# Fitting a nanobody to a bacterial phage-related protein

The site on this bacterial phage-related protein poses a problem of mixed chemistry. Hydrophobic side chains on its strands lie among glutamates and polar loops, with a tryptophan near the N-terminus. A binder has to cover the greasy parts while giving the charged and polar groups something in return for the water they lose.

Target sequence: MKREVWHMIILSIQEYDGLSEFELFLNKVSGKLAASICKKFHAYTELNDIYSCNSLKILKPKIWGYKGTIYKLRVDCGKESARVLFVKMANDNIVLLHGFVKKTRKTPSKDAKIAMANLERLKNNVEVTELPLTKYSF

Starting nanobody: EVQLVESGGGLVQPGRSLTLSCAASGRTGRIPPWGWYRQAPGKQRELVAAISARGTRYADSVKGRFTISRDNAKNSIYLQMNSLRPEDTALYYCAALKNVFGNLYWGQGTQVTVSS

Predicted complex (target, then binder):
Amino acid sequence: MKREVWHMIILSIQEYDGLSEFELFLNKVSGKLAASICKKFHAYTELNDIYSCNSLKILKPKIWGYKGTIYKLRVDCGKESARVLFVKMANDNIVLLHGFVKKTRKTPSKDAKIAMANLERLKNNVEVTELPLTKYSF
Amino acid sequence: EVQLVESGGGLVQPGRSLTLSCAASGRTGRIPPWGWYRQAPGKQRELVAAISARGTRYADSVKGRFTISRDNAKNSIYLQMNSLRPEDTALYYCAALKNVFGNLYWGQGTQVTVSS
Repeated sequence: MKREVWHMIILSIQEYDGLSEFELFLNKVSGKLAASICKKFHAYTELNDIYSCNSLKILKPKIWGYKGTIYKLRVDCGKESARVLFVKMANDNIVLLHGFVKKTRKTPSKDAKIAMANLERLKNNVEVTELPLTKYSF
Repeated sequence: EVQLVESGGGLVQPGRSLTLSCAASGRTGRIPPWGWYRQAPGKQRELVAAISARGTRYADSVKGRFTISRDNAKNSIYLQMNSLRPEDTALYYCAALKNVFGNLYWGQGTQVTVSS
């Protein structure tokens, strides 16, 4: 299969016209936080070291009741902290499933359910597009 | 749904140049990773060049002669083919990633013939 043509690219779900779903999230956060998130994934595409980061955790499948491995990356920027839920696919490609900003009362259950639903959409052949990492100022 | 339309094929003499274009329609916003494939008579379809945010990739047989480029504002990619050889004769297809399982959108192809 020709999937080896594209290695280590960052993808976002594109079911509708306009911005992809993760781009919508990036437009809701501060410019500094969006840039920090994109810088992390850009470094992965050049150095393949996102998995050496202590800020990476797994959304445990047995606790949340899904099949697969959803990663959760913490990205801090000043007083702001985001979580990016993503999955690793063939050829070390990454699909960003969901992002959220950690606040004092934000519940992770809502965000975990969104990421799990998006993983199921991927399994059902939802279209994807490439995330424009350089658009977010780095 | 994405539709891909190739153009720019034709008959050229060896050593000359030709530029192929592929325009995507039926989608607004971000274009997925895409590229060029070719199929010569009696052969399997093969990758020629691909482009993504990570960069470009070329088949060994075209490195240094062919250049892929992208114009996101026009939802288009291009293939500049220099120093054409008879063995570059093929039907050239534009293709774009559809989903994570490796399904692709395909164009109908444009013929390139390199002959005296």

All structures and binding outcomes here are predictions, untested by experiment.

In the starting model, the nanobody's CDR1 reaches target Glu23 and Glu127, CDR2 lies along the N-terminal segment, and CDR3 covers target Met89 and the stretch from Leu122 to Val128. All three loops touch target Trp6. Each mutant is compared with the parent sequence, meaning the best design so far, and every swap is in the binder.

## p.Arg30Val and p.Leu97Lys

The predicted effect of p.Arg30Val with p.Leu97Lys on binding is strongly unfavorable. In the parent, binder Arg30 forms a salt bridge with target Glu23, and binder Leu97 rests against target Trp6 and Leu11. The mutant cannot be placed reliably. Burying a lysine in that hydrophobic patch is a plausible cost, but so is removing the salt bridge.

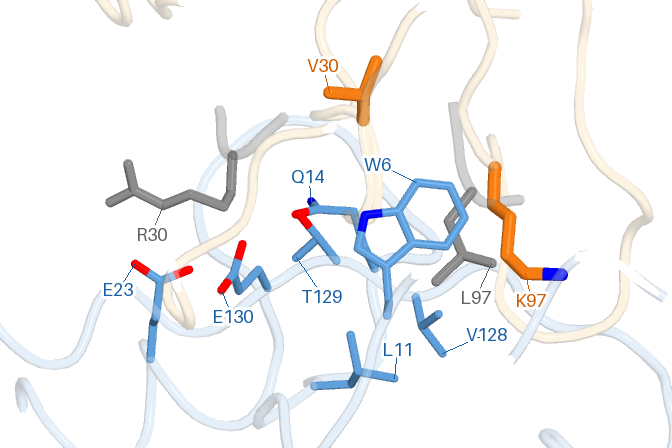
The p.Arg30Val and p.Leu97Lys swaps overlaid on the parent pose near target Trp6, Leu11 and Glu23, with old side chains gray, new ones orange and target residues blue. Here and below, any dashes link polar atoms that lie close in one sampled model; the description keeps to bonds found in a majority of the models.

## p.Lys98Ala and p.Phe101Asp

With p.Lys98Ala and p.Phe101Asp, binding is expected to deteriorate. In CDR3, Lys98 lies against target Glu127, while Phe101 covers target Leu122, Lys123 and Asn125. No dependable pose emerges, though a less hydrophobic, more negative loop would seem a poor match for this surface.

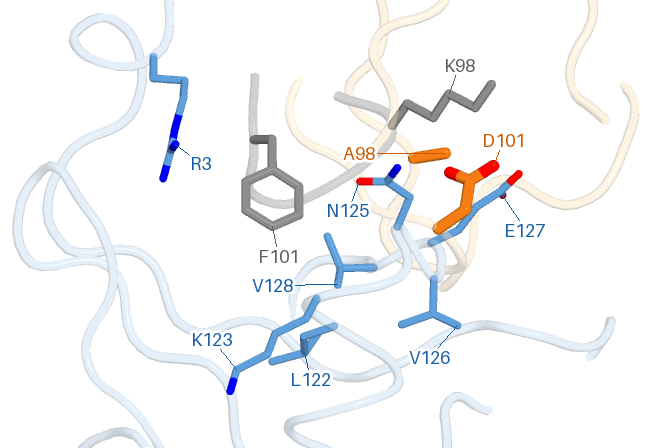
The p.Lys98Ala and p.Phe101Asp swaps on the parent pose, beside target Leu122, Lys123 and Glu127.

## p.Ala50Val and p.Tyr105Ser

The mutant carrying p.Ala50Val and p.Tyr105Ser is predicted to perform far worse than the parent sequence. Binder Ala50 sits against target Trp6, and binder Tyr105 hydrogen-bonds to target Glu127. Valine may crowd the indole and serine may fall short of the carboxylate, but the mutant's placement is too uncertain to tell.

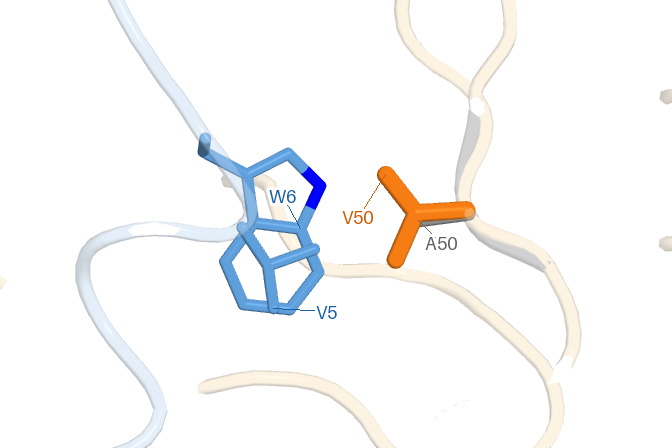
The p.Ala50Val swap on the parent pose, beside target Val5 and Trp6.

## p.Ala53Asn and p.Arg57Asn

Together, p.Ala53Asn and p.Arg57Asn improve predicted affinity. In CDR2, Asn53 keeps the backbone hydrogen bond to target Glu130, packs against that residue and bonds to the backbone of target Leu131. Binder Asn57 preserves arginine's bond to the target Glu4 backbone, and binder Ile51 gains a backbone bond to target Trp6. The added polar contacts may explain the gain, though neither swap can be credited alone. Both are carried forward.

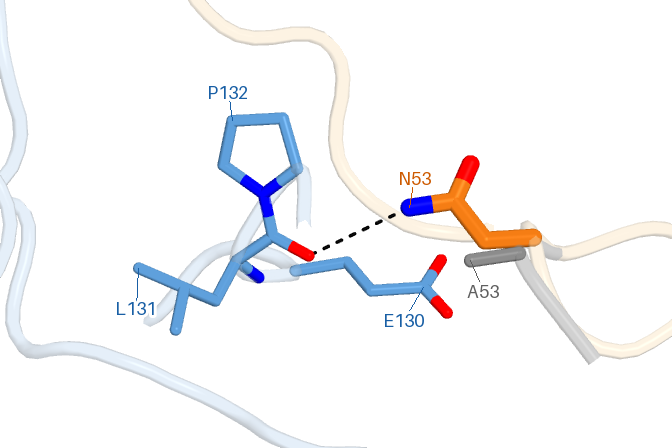
The p.Ala53Asn swap beside target Glu130, Leu131 and Pro132.

## p.Arg54Gln

Adding p.Arg54Gln leaves predicted binding about the same. Binder Arg54 lies on target Met8 and Ile9 and bonds to the backbone of target Thr45. Glutamine gives up Ile9 but engages Thr45 more fully, apparently an even trade between flexible polar side chains. The parent keeps arginine.

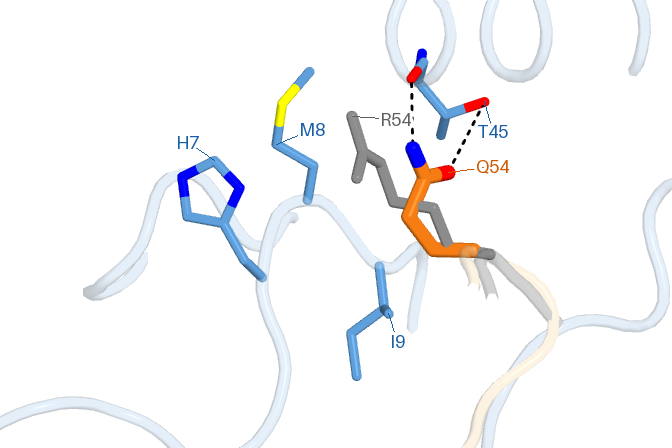
The p.Arg54Gln swap among target His7, Met8, Ile9 and Thr45.

## p.Asn57Leu and p.Lys98Ile

For p.Asn57Leu with p.Lys98Ile, the computed verdict is strongly unfavorable. Leucine cannot make asparagine's side-chain hydrogen bond to the target Glu4 backbone, and isoleucine removes a positive charge beside target Glu127. Either could matter, and there is no trustworthy pose to consult.

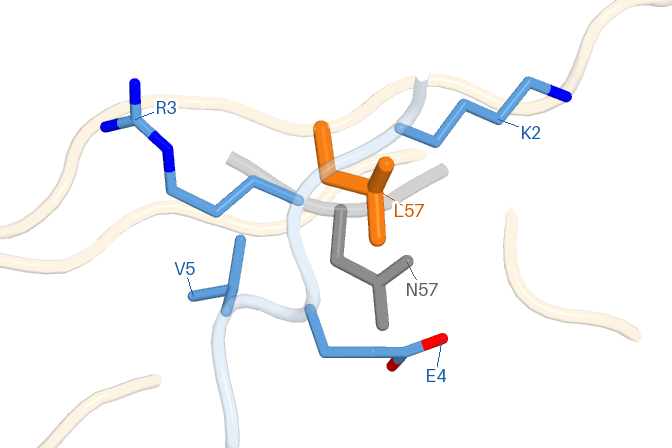
The p.Asn57Leu swap beside target Lys2, Arg3, Glu4 and Val5.

## p.Val100Ala

With p.Val100Ala, binding is expected to improve. Valine in CDR3 touches target Met89 and Val128, whereas alanine touches only Met89. The hydrogen bonds from binder Ile51 and Asn57 also disappear, so the contacts do not explain the gain. Perhaps a smaller residue lets the loop settle more comfortably. This mutant becomes the parent sequence.

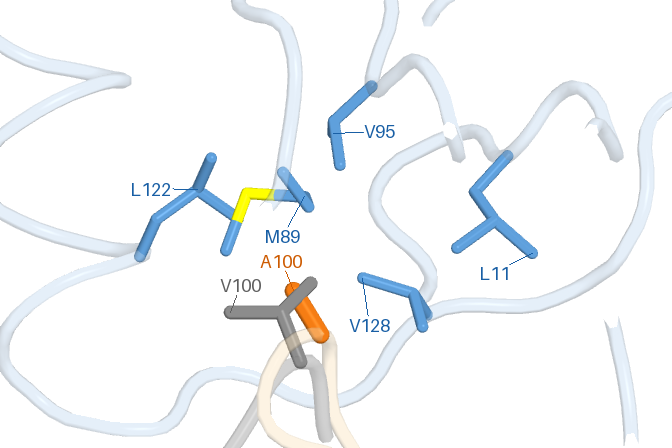
The p.Val100Ala swap near target Met89, Val95 and Val128.

## p.Lys98Arg and p.Ala100Leu

The mutant with p.Lys98Arg and p.Ala100Leu is predicted to fall far below the parent sequence. Yet binder Arg98 adds a salt bridge to target Glu127, and binder Leu100 reaches target Val95 and Val128 as well as Met89. More contact need not mean a better fit. Crowding by leucine would agree with alanine's advantage over valine, although the arginine may share the blame.

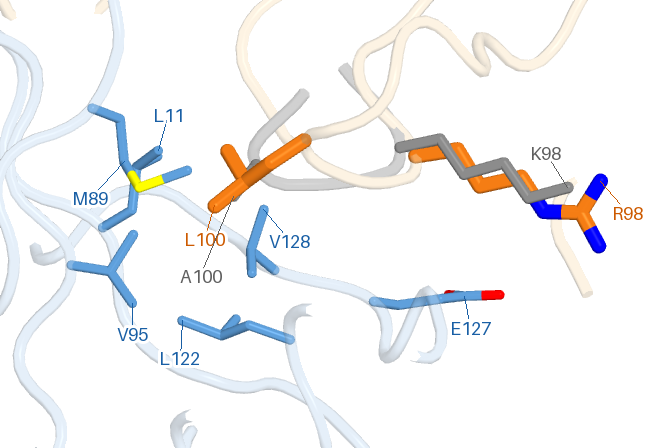
The p.Lys98Arg and p.Ala100Leu swaps near target Met89, Val95, Glu127 and Val128.

## p.Tyr105Asn

The p.Tyr105Asn swap weakens predicted affinity. Tyrosine at the end of CDR3 both leans on target Glu127 and hydrogen-bonds to it, while asparagine only grazes it. Polarity seems to be of little use here without the reach of the ring.

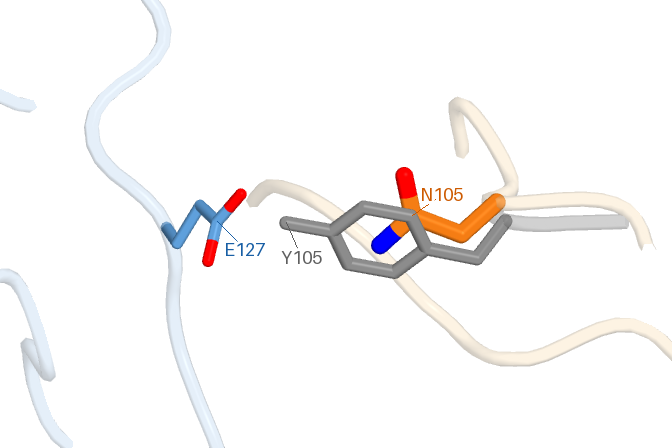
The p.Tyr105Asn swap beside target Glu127.

## p.Arg27Val

Adding p.Arg27Val is expected to make binding much weaker. In the current parent, this CDR1 arginine lies along target Gln14, Tyr16 and Asp17, bonds to the Gln14 backbone and forms a salt bridge with target Glu127. Valine makes no lasting contact, presumably for want of both length and charge.

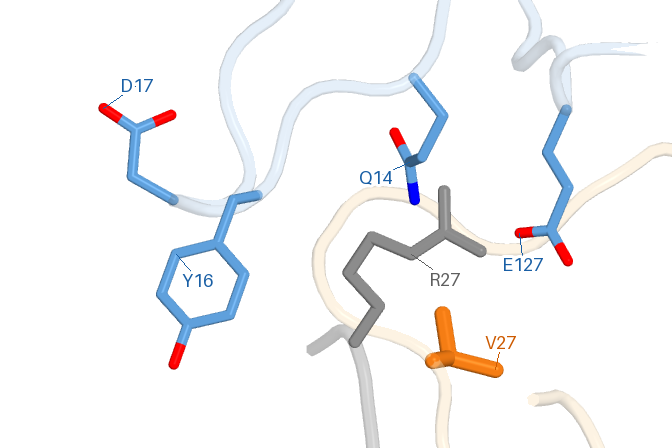
The p.Arg27Val swap near target Gln14, Tyr16, Asp17 and Glu127.

## p.Arg54Trp

The predicted effect of p.Arg54Trp is strongly unfavorable. Binder Arg54 now bonds to the backbone of target His7 and rests on target Met8 and Ile9. Tryptophan instead meets target His42, Thr45, Glu130 and Leu133, with a hydrogen bond to Glu130. Leaving the N-terminal segment may be the cost, since the tolerated glutamine stays in touch with target Met8.

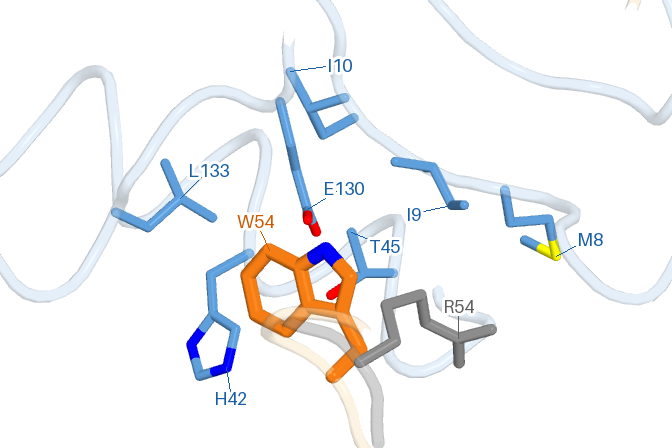
The p.Arg54Trp swap among target Met8, Ile9, His42, Thr45 and Glu130.

## p.Arg30Thr and p.Phe101Gln

With p.Arg30Thr and p.Phe101Gln, modelled binding stays roughly unchanged. Binder Thr30 replaces the salt bridge to target Glu23 with a hydrogen bond and adds a backbone bond to target Thr129. Binder Gln101 trades packing on target Met89, Leu122 and Lys123 for hydrogen bonds to target Asn125 and the Leu122 backbone. The new bonds may compensate, or one swap may offset the other. Neither is kept.

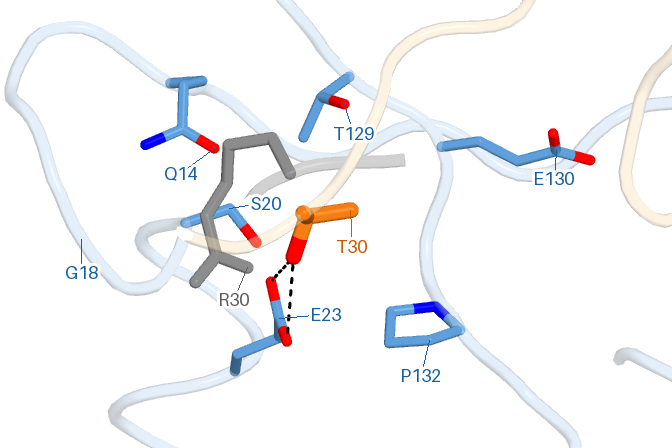
The p.Arg30Thr swap near target Glu23, Thr129 and Glu130.

## p.Lys98Phe

The p.Lys98Phe mutant is predicted to perform far worse than the parent sequence. Its backbone still pairs with target Val128, but the side chain leaves target Glu127, and binder Ala50 slips from target Trp6 to Val5. A flexible, positive side chain probably suits the neighboring carboxylate better than a phenyl ring does.

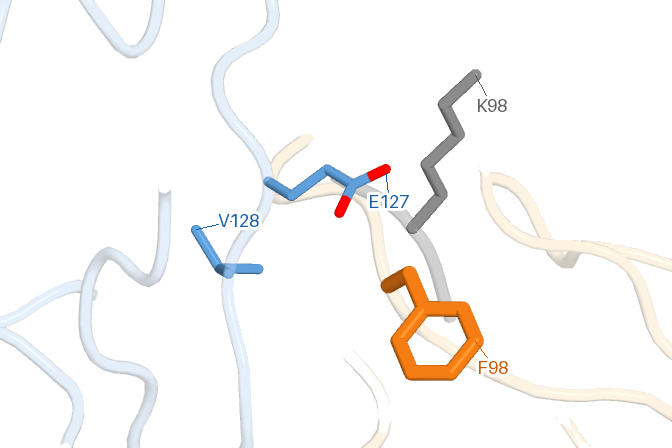
The p.Lys98Phe swap beside target Glu127 and Val128.

## p.Pro33Ile and p.Arg54Tyr

Together, p.Pro33Ile and p.Arg54Tyr sharply weaken predicted affinity. Pro33 in CDR1 nestles among target Trp6, Ile9 and Glu130, where isoleucine may be too bulky. Tyrosine, like tryptophan earlier, puts a ring in place of the arginine that lies on target Met8 and Ile9. The mutant has no convincing pose, so both explanations are tentative.

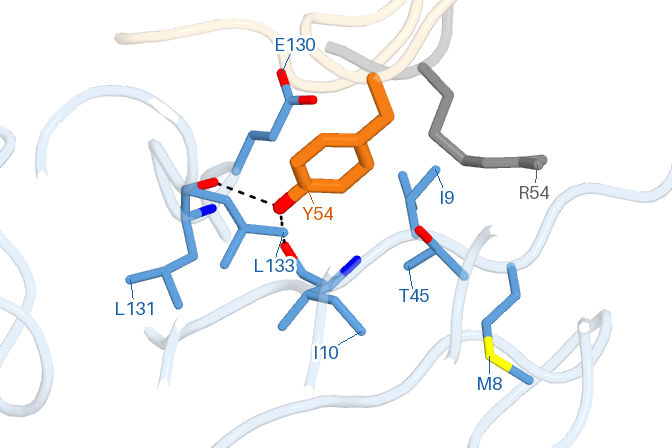
The p.Arg54Tyr swap near target Met8, Ile9, Thr45 and Glu130.

## p.Arg27Phe and p.Pro33Ala

Adding p.Arg27Phe and p.Pro33Ala is expected to make binding much weaker. Phenylalanine cannot reproduce arginine's polar contacts with target Gln14 and Glu127, and alanine removes the ring that meets target Trp6. The complex is not modelled with confidence. The earlier valine result casts suspicion on losing binder Arg27, but this pair cannot separate the two effects.

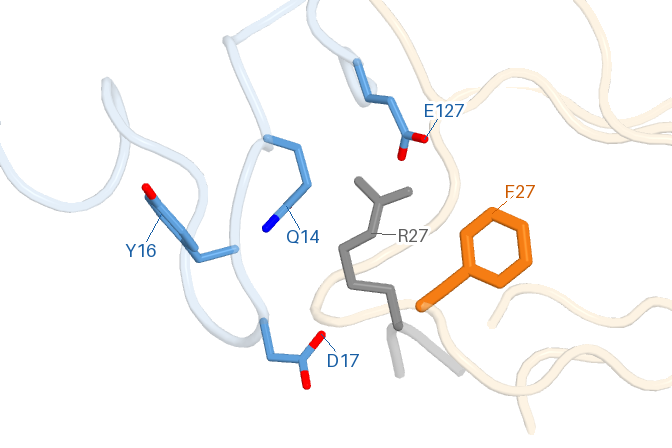
The p.Arg27Phe swap on the parent pose, near target Gln14, Tyr16, Asp17 and Glu127.

## p.Pro33Leu

For p.Pro33Leu, the computed verdict is strongly unfavorable. Proline fits against target Trp6, Ile9 and Glu130, whereas the leucine mutant finds no well-defined placement. As with isoleucine, a shortage of room is a reasonable guess.

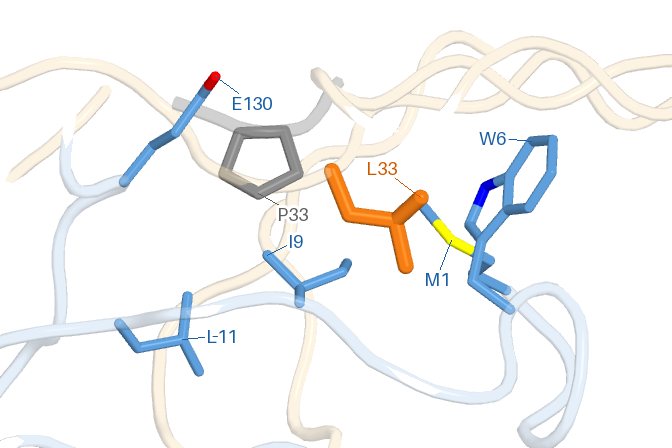
The p.Pro33Leu swap among target Trp6, Ile9, Leu11 and Glu130.

## p.Ile31Met

With p.Ile31Met, binding is expected to deteriorate. Both side chains merely brush target Thr129, but binder Arg30 loses its packing on that residue and binder Leu97 comes away from target Trp6. The effect looks indirect, perhaps because the branched isoleucine helps shape CDR1.

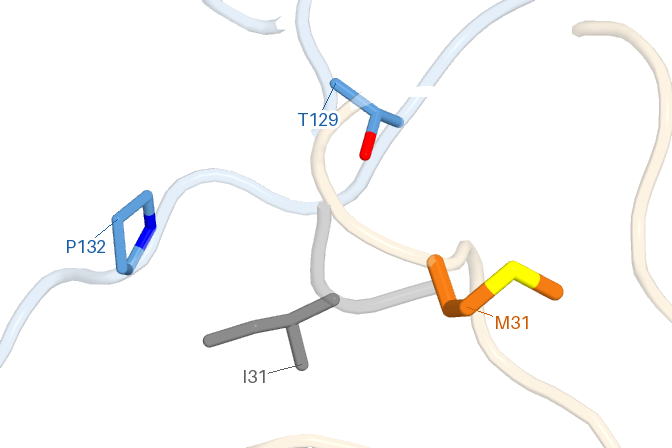
The p.Ile31Met swap near target Thr129 and Pro132.

## p.Pro33Ala

The p.Pro33Ala mutant is predicted to outperform the parent sequence. The pose shifts, and alanine touches target Met1 in place of Trp6, Ile9 and Glu130. Binder Pro32 gains target Leu11, while binder Arg30 pairs backbone to backbone with target Glu130. These gains apparently outweigh losing the salt bridges from binder Arg27 and Arg30 to target Glu127 and Glu23, respectively. The swap is kept, and it suggests that p.Arg27Phe, alone or in combination, was the liability in the earlier pair.

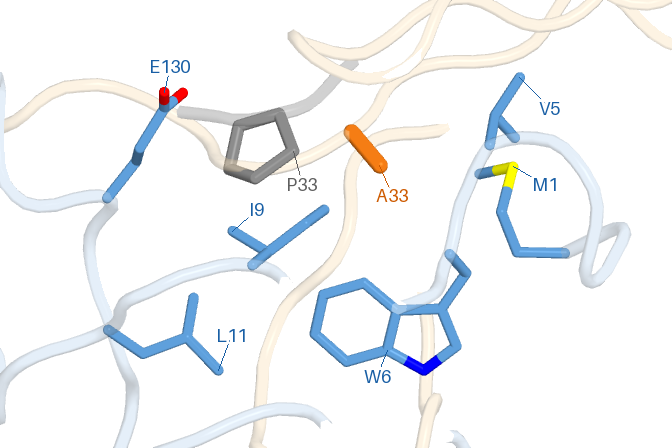
The p.Pro33Ala swap near target Met1, Trp6, Ile9, Leu11 and Glu130.

## The design with p.Pro33Ala, p.Ala53Asn, p.Arg57Asn and p.Val100Ala

This combination is the best of the series. It ranks far above the start, and its interface is predicted with confidence.

Final sequence: EVQLVESGGGLVQPGRSLTLSCAASGRTGRIPAWGWYRQAPGKQRELVAAISNRGTNYADSVKGRFTISRDNAKNSIYLQMNSLRPEDTALYYCAALKNAFGNLYWGQGTQVTVSS

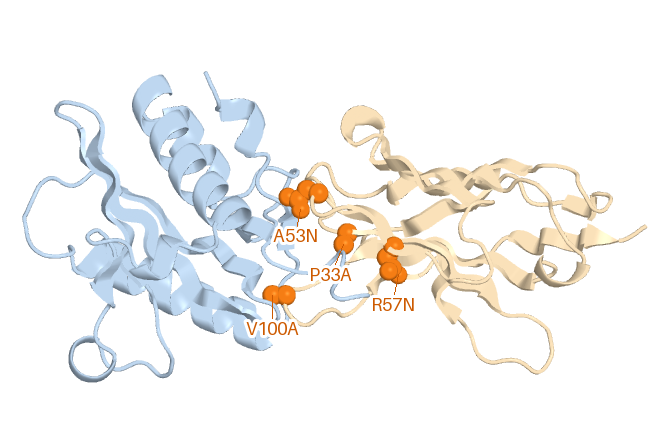
The whole final complex, with the target pale blue, the binder pale orange and side chains that differ from the start as orange spheres.

## What this target wants from a binder

The predictions favor a binder that holds the target's Val128 to Glu130 strand through main-chain hydrogen bonds, here from binder Lys98 and Arg30, and supplies partners for the nearby carboxylates. Binder Tyr105 reaches target Glu127, while binder Asn53 and framework Arg70 meet target Glu130. Hydrophobic cover comes from binder Pro32 on target Leu11, binder Leu97 on target Trp6, and binder Phe101 on target Met89 and Leu122.

On the binder, the models prefer small side chains at 33 and 100, a long, flexible polar one at 54, lysine at 98, isoleucine at 31, and the asparagines at 53 and 57 as a pair. Positions 30 and 101 tolerate neutral hydrogen-bonding residues, at least together. Arg27 is worth retaining, although the evidence for it predates the shift in pose.

They disfavor added bulk at 33 and probably 100, aromatic rings at 54 or 98, a short side chain at 105, and possibly a charge at 97. Across the series, a comfortable fit appears to count for more than extra contact.